The starting design was an antibody Fv directed at ferrous iron transport protein A from Eubacteriales.

Target: MPLIMAETGKCYTVKEIRGGKEAKHRLEKLGFVEGAAIEIISRQGGNTIVKVFECRVAIGAGMATKIIV

Starting design: VH: EVQLVESGGGLVKPGGSLKLSCAASGFTFEDHIMSWVRQTPEKRLEWVAMIFPDGSRTYYPDSVKGRFTISRDNAKNTLYLQMSSLRSEDTAMYYCARPISSDKHQYWGQGTLVTVSS VL: DIQMTQSPASQSASLGESVTITCLASQTISGALAWYQQKPGKSPQLLIYAADRLADGVPSRFSGSGSGTKFSFKISSLQAEDFVSYYCQQLYSLPYTFGGGTKLEIK

Here is the predicted structure of the unmutated complex.
């Protein structure tokens, strides 16, 4: 399912990154690689706060639809 | 063709230092997380370092923290591992690796051997 | 640290048989598990990521399953080239620990 649909307080594994080449590069630079563990910390104003590789990252709704867990 | 080529291994006495290099080609190096993984003589695999694409974040297990430093030079497409205060348990084959990405590939070099012995 | 207990340490089997290798995590790793193959004298090569997804170019006779703490890796219809070593690795939390490995030997 897309990350935007994921439950707050739960952990997931990145299964796929969708979208164009530029979107994939941006997400991968933030640590969103296939097989990586992510934790959904909170949601605020259309943003999803996630933890990946010990870093908290804010992901907008458009980018959160491209991360499949 | 993606290639990762490690160098800088060798024989060193306990307490000594070595700097390993990994020359990368065939992909946009600056876009990727990079790692070092080692394999002991007993064939155990151990993750030893990870670095973010811009070099801003580095991570280590407690076994090497404070003794090893991962770094990168994106202009030279080169990954480094500075090792100091080496111990006999650091003897291993050291592999440079690019973790799996959206192309569904992971890449490893052939490794460079580090032997820590009196 | 998350300990990965891989079993068996070695396994004998014949061509055409199926084998299953297990990894147990000391705490949940939420499906963040990879399986590797290592041929003698070579670096490890990724076979499976996210517990059950094949890496590109990996034959379908390889499969993975599990979630939480118990994970299985299966090779169906063993080929001669499959009699090598296999490792699991958790990618859930640092440090990213490996299982102890399984050497697969031909009977």
């Amino acid at each position: 399912m897309p990350l935007i649909m994921a439950e707050t307080g739960k952990c997931y594994t990145v299964k796929e990154i969708r979208g164009g080449k530029e979107a994939k590069h941006r997400l991968e630079k933030l640590g969103f690689v296939e097989g990586a563990a992510i934790e959904i910390i909170s949601r605020q104003g259309g943003n999803t706060i996630v933890k990946v590789f010990e870093c908290r990252v804010a992901i907008g709704a458009g980018m959160a639809t491209k991360i499949i867990v | 063709e993606v290639q990762l080529v490690e160098s800088g291994g060798g024989l060193v006495k306990p307490g000594g230092s070595l700097k390993l290099s990994c020359a990368a080609s065939g992909f946009t190096f600056e876009d990727h997380i990079m790692s070092w993984v080692r394999q002991t003589p007993e064939k155990r695999l151990e993750w030893v370092a990870m670095i973010f694409p811009d070099g801003s974040r580095t991570y280590y297990p407690d076994s090497v923290k404070g003794r090893f430093t991962i770094s990168r030079d994106n202009a030279k497409n080169t990954l480094y591992l500075q090792m100091s205060s080496l111990r006999s348990e650091d003897t291993a084959m050291y592999y440079c690796a690019r973790p799996i990405s959206s192309d569904k590939h992971q890449y490893w070099g052939q490794g460079t051997l580090v032997t820590v012995s009196s | 640290d998350i300990q990965m207990t891989q079993s068996p340490a070695s396994q004998s089997a014949s061509l055409g048989e199926s084998v299953t290798i297990t990894c147990l995590a000391s705490q949940t790793i939420s499906g963040a598990l990879a399986w590797y193959q290592q041929k003698p004298g070579k670096s490890p090569q990724l076979l499976i990521y996210a517990a059950d997804r094949l890496a590109d170019g990996v034959p379908s006779r390889f499969s993975g399953s599990g979630s939480g703490t118990k994970f299985s890796f299966k090779i169906s219809s063993l080929q001669a080239e499959d009699f090598v070593s296999y490792y699991c690795q958790q990618l859930y939390s640092l440090p990213y620990t490996f299982g102890g490995g399984t050497k697969l030997e031909i009977k």

Binder residues are marked HC (heavy chain) or LC (light chain), unmarked residues belong to the target, and numbering runs sequentially along each chain. The structures here were modeled, so every effect on binding is a prediction, not a measurement.

At the outset, HC I33, HC M50, HC F52 and LC Y96 gathered around F53 in a target loop. HC D31 and HC S102 reached a helix, forming a salt bridge with K29 and hydrogen bonds with E28, respectively. CDR-L1 hydrogen-bonded to strand residues C11 and T13, while HC I100 and LC Y49 lay against E34. Each design was compared with the parent sequence, the best one found up to that point.

## Design 1: HC 50 and LC 53

The modeled complex suggested that HC M50Y with LC R53S tightened binding. In CDR-H2, the tyrosine kept methionine's contact with F53. In CDR-L2, serine only grazed K15, where arginine had rested, and LC A50 now met that lysine. Removing a positive charge beside K15 may have helped, though the two effects could not be separated. Both mutations entered the parent sequence.

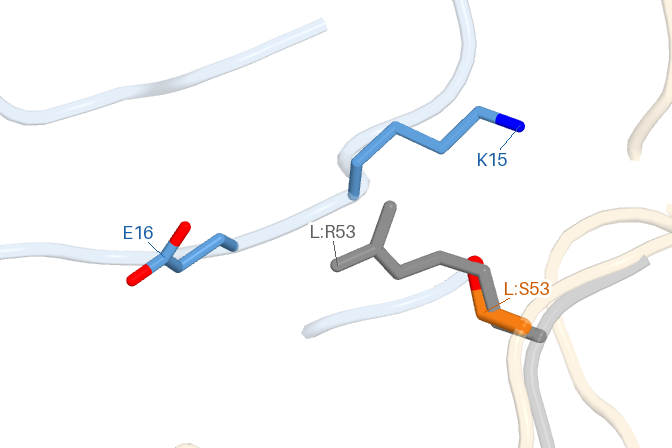
LC R53S near K15 and E16, with the old side chain in gray, the new one in orange and target residues in blue. Only one of the repeated predictions is pictured each time, with dashes for its possible hydrogen bonds; some don't hold up in repeat predictions, and the text doesn't count them.

## Design 2: HC 59 and LC 49

With HC Y59S and LC Y49K, recognition of the target was predicted to deteriorate sharply. HC Y59 had lain against F53 and hydrogen-bonded to its backbone, while the framework residue LC Y49 bonded to the K15 backbone and touched E34. The model found no reliable placement without them. Serine lacks tyrosine's bulk, and lysine may be repelled by K15. The pair was discarded.

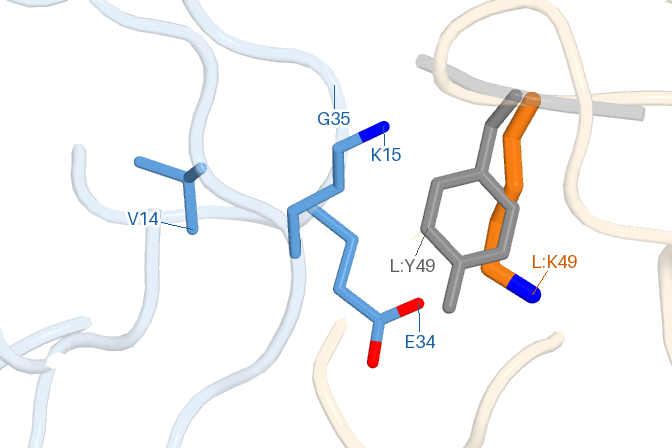
LC Y49K with V14, K15, E34 and G35.

## Design 3: LC 30

Scoring LC S30L suggested poorer binding. This CDR-L1 serine had hydrogen-bonded to T13 through its backbone. Leucine could in principle do the same, so its bulk may have been the difficulty, but the complex was too uncertain to tell. Serine stayed.

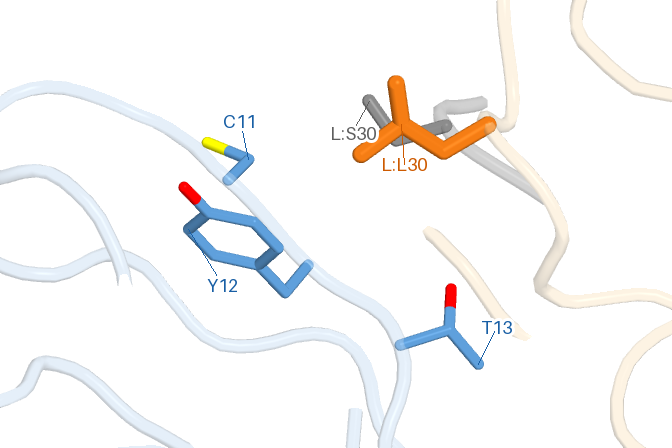
LC S30L beside C11, Y12 and T13.

## Design 4: HC 50, 57 and 100

The model suggested that HC Y50L, HC R57H and HC I100F together greatly loosened binding. The original residues had contacted F53, C55 and E34, respectively. Histidine has less reach than arginine, and phenylalanine needs more room than isoleucine, but without a dependable bound structure neither explanation could be checked. All three were dropped.

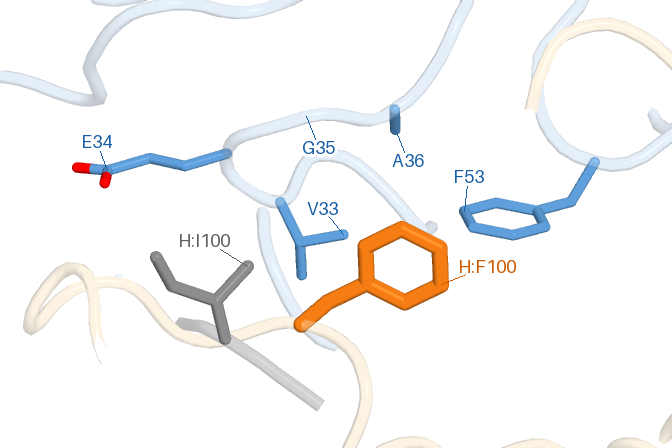
HC I100F with V33, E34, G35, A36 and F53.

## Design 5: HC 50 and LC 92

Given HC Y50I and LC Y92F, recognition was expected to improve. Isoleucine only brushed F53, and phenylalanine in CDR-L3 preserved the contact with C11, while the LC S30 backbone bond to T13 disappeared. These contacts did not explain the gain, although they implied that neither an aromatic ring at HC 50 nor a hydroxyl at LC 92 was required. Both mutations were carried forward.

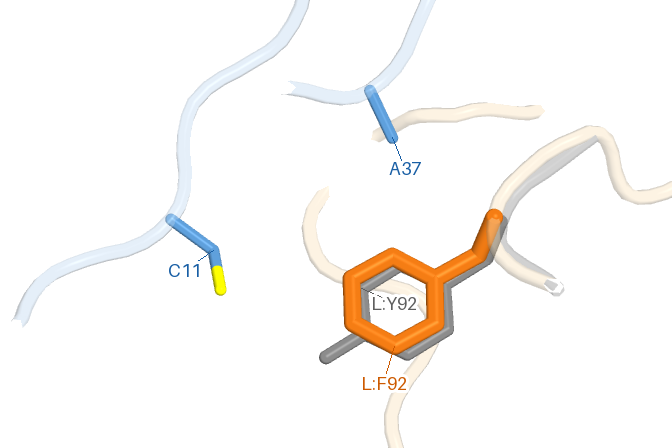
LC Y92F next to C11 and A37.

## Design 6: HC 32 and LC 94

Scoring HC H32N with LC L94N suggested essentially unchanged binding. In CDR-H1, asparagine gave up the histidine's hydrogen bond and packing with E28. In CDR-L3, asparagine added a hydrogen bond to E54, which leucine had merely touched, and the LC S30 bond to T13 returned. Loss and gain may have canceled. The parent sequence was retained.

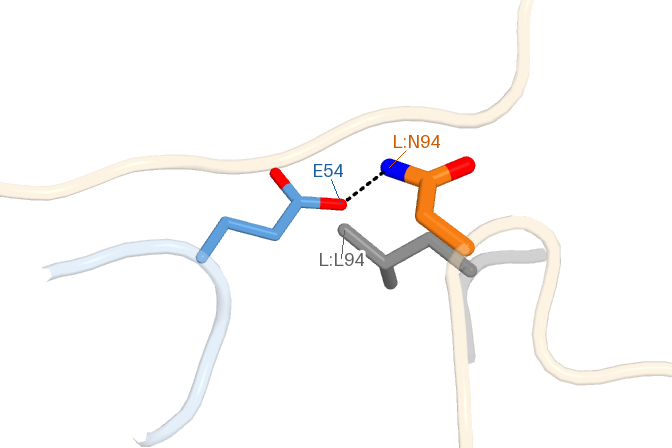
LC L94N beside E54.

## Design 7: HC 57, HC 102 and LC 49

The model indicated that HC R57V, HC S102R and LC Y49L weakened binding severely. HC R57 and LC Y49 had hydrogen-bonded to the backbones of L30 and K15, which valine and leucine side chains cannot do. HC S102 had sat against K24, a potentially awkward neighbor for a large cation. No credible complex emerged, and the set was rejected.

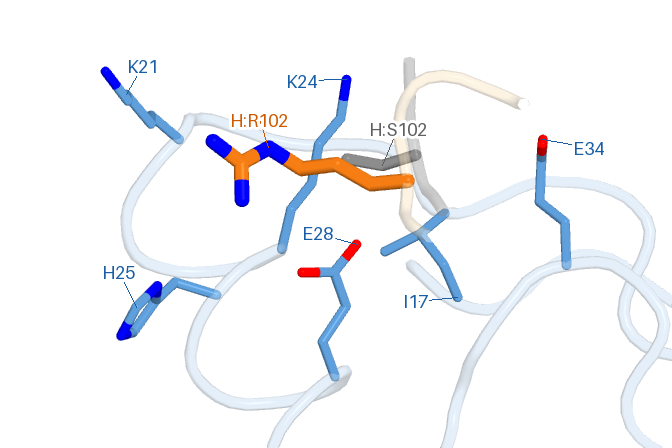
HC S102R among I17, K21, K24, H25, E28 and E34.

## Design 8: LC 32

With LC A32N, recognition was predicted to fall steeply. Alanine had bonded to T13 through its backbone. Asparagine touched T13 and A37, hydrogen-bonding to the former and to the backbone of the latter. Extra contacts need not pay: burying an amide costs hydration, and the larger group may have strained the fit against these strands. Alanine remained.

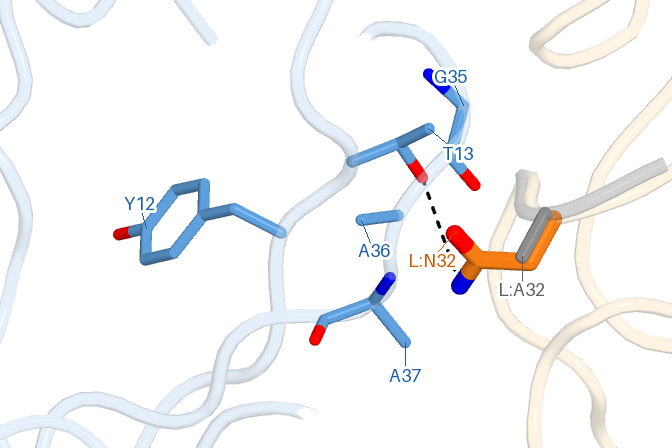
LC A32N with Y12, T13, G35, A36 and A37.

## Design 9: HC 31 and 52

Scoring HC D31E with HC F52I suggested much poorer binding. In the parent sequence, the aspartate hydrogen-bonded to H25 and the phenylalanine lay against G31 and F53. Glutamate lengthened the acid, while isoleucine replaced a flat ring with a branched group. The model could not place this binder reliably, so the cause stayed open, and neither mutation was kept.

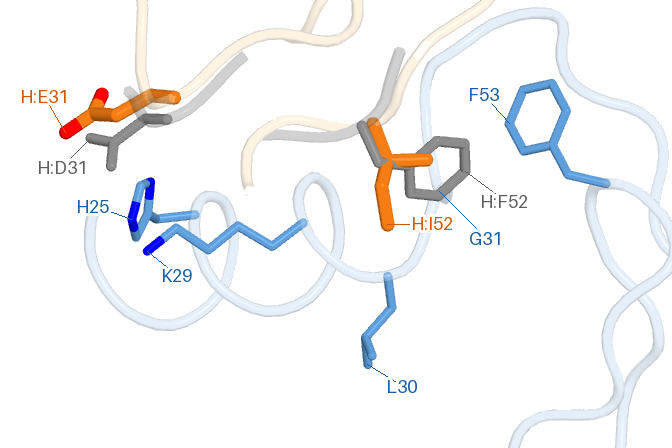
HC D31E and HC F52I with H25, K29, L30, G31 and F53.

## Design 10: HC 52, HC 57 and LC 53

The modeling suggested that HC F52Y, HC R57M and LC S53Y loosened binding drastically. Tyrosine added a hydroxyl to the ring beside G31 and F53, methionine could not supply arginine's bond to the L30 backbone, and LC 53 became bulky beside K15. Any of these might explain the lack of a trustworthy bound structure. The parent sequence stood.

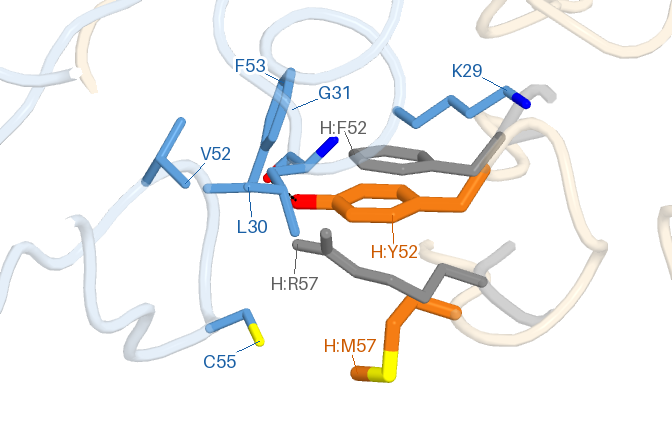
HC F52Y and HC R57M with K29, L30, G31, F53 and C55.

## Design 11: HC 99

On making HC P99R, recognition was expected to improve. This CDR-H3 proline had no persistent target contact, whereas arginine reached V33 and F53. HC I33 also gained contact with V33, and LC S30 bonded to the C11 backbone. Arginine's long aliphatic stem suits nonpolar neighbors and probably filled unused space, though removing proline may also have relaxed the loop. The mutation joined the parent sequence.

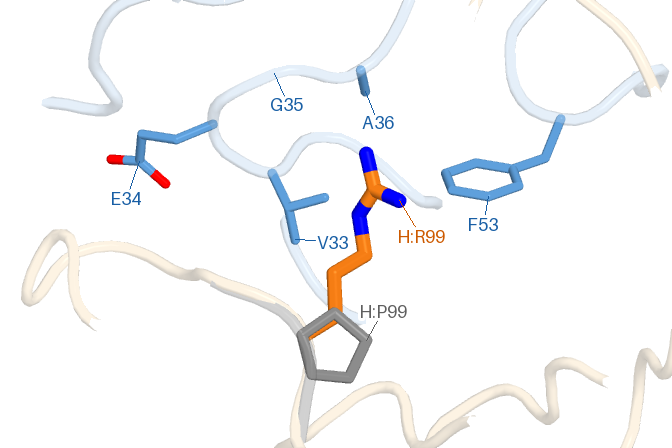
HC P99R with V33, E34, G35, A36 and F53.

## Design 12: LC 30, 92 and 96

Scoring LC S30A, LC F92Q and LC Y96K together suggested poorer binding. Alanine lost the serine's bond to the C11 backbone, glutamine only skimmed C11 and A37, and lysine scarcely reached F53. Flexible polar side chains were plausibly poor substitutes for rings on these nonpolar surfaces, though no mutation was tested alone. None was adopted.

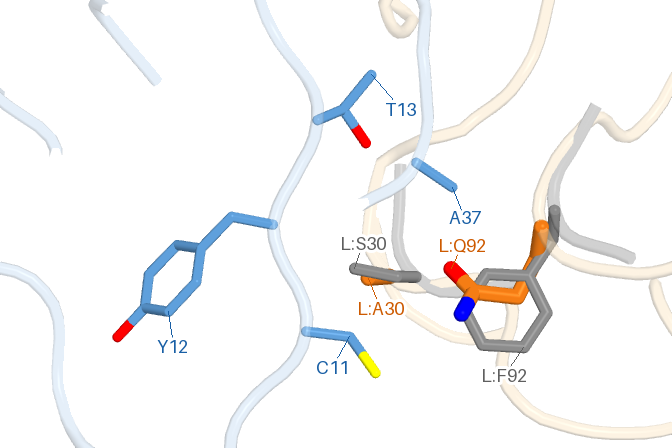
LC F92Q and LC S30A with C11, Y12, T13 and A37.

## Design 13: HC 52 and 99

The modeled complex suggested that HC F52M with HC R99P greatly weakened binding. Methionine still touched F53 but no longer G31, and restoring proline removed that position's contacts with V33 and F53. Since arginine alone had helped, the reversion probably accounted for part of the decline. Both mutations were set aside.

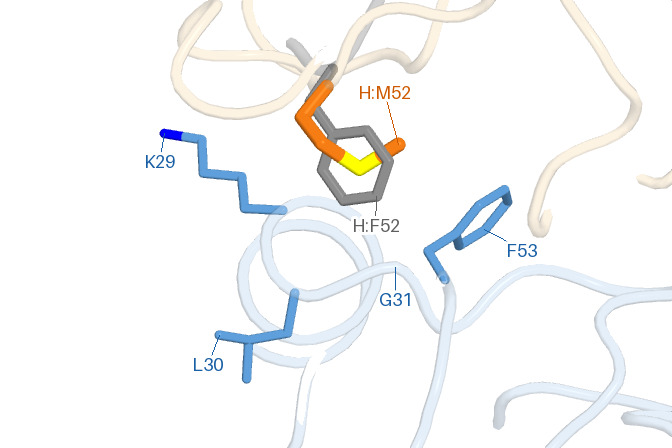
HC F52M near K29, L30, G31 and F53.

## Design 14: HC 52 and LC 94

With HC F52Q and LC L94H, recognition was predicted to deteriorate greatly. Histidine gained a hydrogen bond to E54, but glutamine lost G31, and HC R99 slipped off F53. Glycine has no side chain and can let a flat ring approach its backbone closely, which may be why phenylalanine suited HC 52. The pair was not kept.

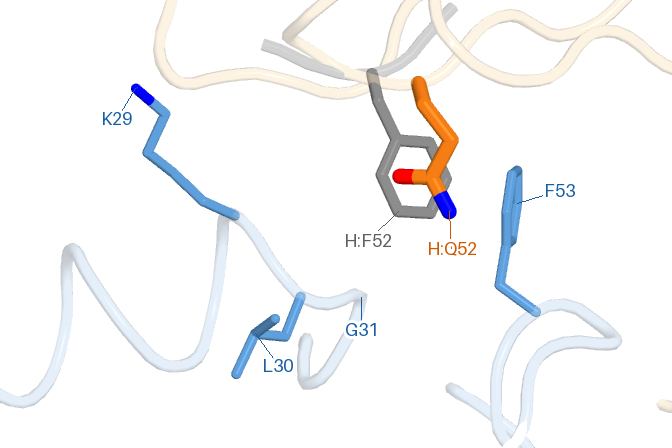
HC F52Q near K29, L30, G31 and F53.

## Design 15: LC 31

Scoring LC G31N suggested poorer binding. Glycine had only grazed T13, whereas asparagine hydrogen-bonded to it. Across the interface, HC D31 traded its bond to H25 for a salt bridge with K29, hinting at a shift in seating. As at LC 32, a new bond to T13 seemed not to repay the added bulk. Glycine was retained.

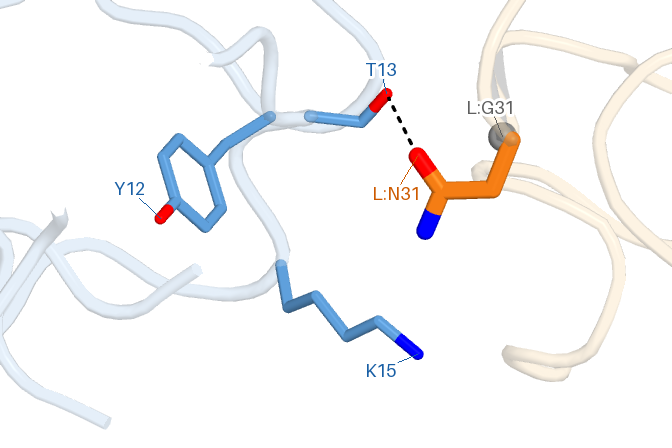
LC G31N beside Y12, T13 and K15.

## Design 16: LC 49 and 96

The model suggested that LC Y49L with LC Y96R loosened binding sharply. One tyrosine had spanned K15 and E34 while bonding to the K15 backbone, and the other had touched F53. Leucine offered no hydroxyl, and arginine brought charge beside a hydrophobic ring. The resulting complex was too uncertain to interpret, and both tyrosines stayed.

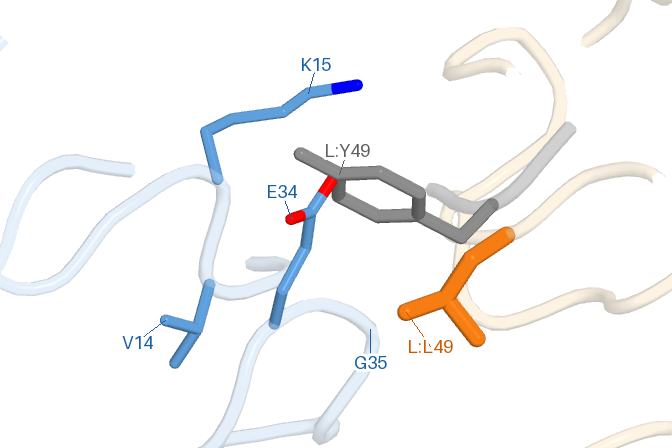
LC Y49L with V14, K15, E34 and G35.

## Design 17: HC 50 and LC 49

Given HC I50G and LC Y49W, recognition was expected to decline steeply. Glycine gave up the light contact with F53 and may have left a cavity. Tryptophan touched K15, E34 and G35 but lacked the bond to the K15 backbone. Although HC R99 gained a bond to the G35 backbone, LC A32 lost its bond to T13 and HC S102 left K24, suggesting a disturbed fit. Neither mutation was adopted.

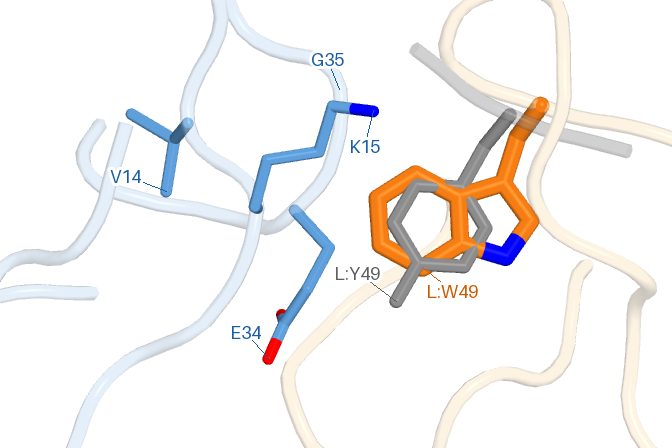
LC Y49W with V14, K15, E34 and G35.

## Design 18: HC 31, HC 59 and LC 94

Scoring HC D31Y, HC Y59I and LC L94N together suggested better binding. Tyrosine lay against H25 without aspartate's hydrogen bond, isoleucine kept contact with F53 but not the bond to its backbone, and asparagine again bonded to E54. HC I33 and LC Y96 left F53, while HC I33 and HC P53 settled against E28, the former adding a backbone hydrogen bond. A closer fit to the helix may explain the gain, but no single mutation could be credited. All three were kept.

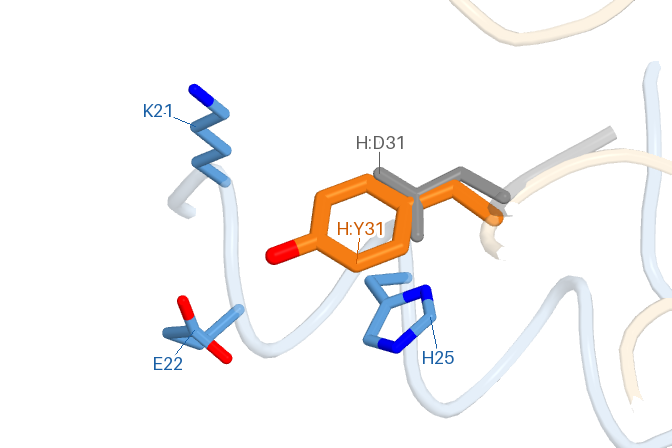
HC D31Y with K21, E22 and H25.

## What the predictions favored

Design 18 was the best overall, with a confidently modeled interface and far better predicted binding than the start. It carried HC D31Y, HC M50I, HC Y59I, HC P99R, LC R53S, LC Y92F and LC L94N.

Final design: VH: EVQLVESGGGLVKPGGSLKLSCAASGFTFEYHIMSWVRQTPEKRLEWVAIIFPDGSRTIYPDSVKGRFTISRDNAKNTLYLQMSSLRSEDTAMYYCARRISSDKHQYWGQGTLVTVSS VL: DIQMTQSPASQSASLGESVTITCLASQTISGALAWYQQKPGKSPQLLIYAADSLADGVPSRFSGSGSGTKFSFKISSLQAEDFVSYYCQQLFSNPYTFGGGTKLEIK

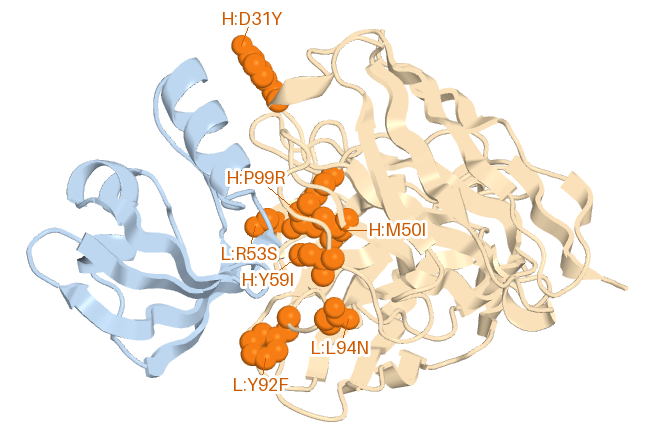
The whole final complex, with the target in pale blue, the binder in pale orange and side chains that differ from the start as orange spheres.

The predictions favored surrounding F53 and its neighbors G31, V33 and C55 with phenylalanine at HC 52, a hydrophobic side chain at HC 59, and long arginines at HC 57 and HC 99. HC P99R was the only gain traced to a single mutation. Around E34, they favored HC I100, a small HC S102, and LC Y49, which also bonded to the K15 backbone. The preferred design further offered rings to H25 and C11 from HC 31 and LC 92, and a hydrogen-bonding amide to E54 from LC 94.

The clearest thing to avoid was added bulk at LC 30, LC 31 or LC 32, where small residues were favored against T13 even over larger ones that made new hydrogen bonds. Replacing HC F52, HC R57 or LC Y49 also accompanied much weaker predicted binding every time, although always alongside other mutations.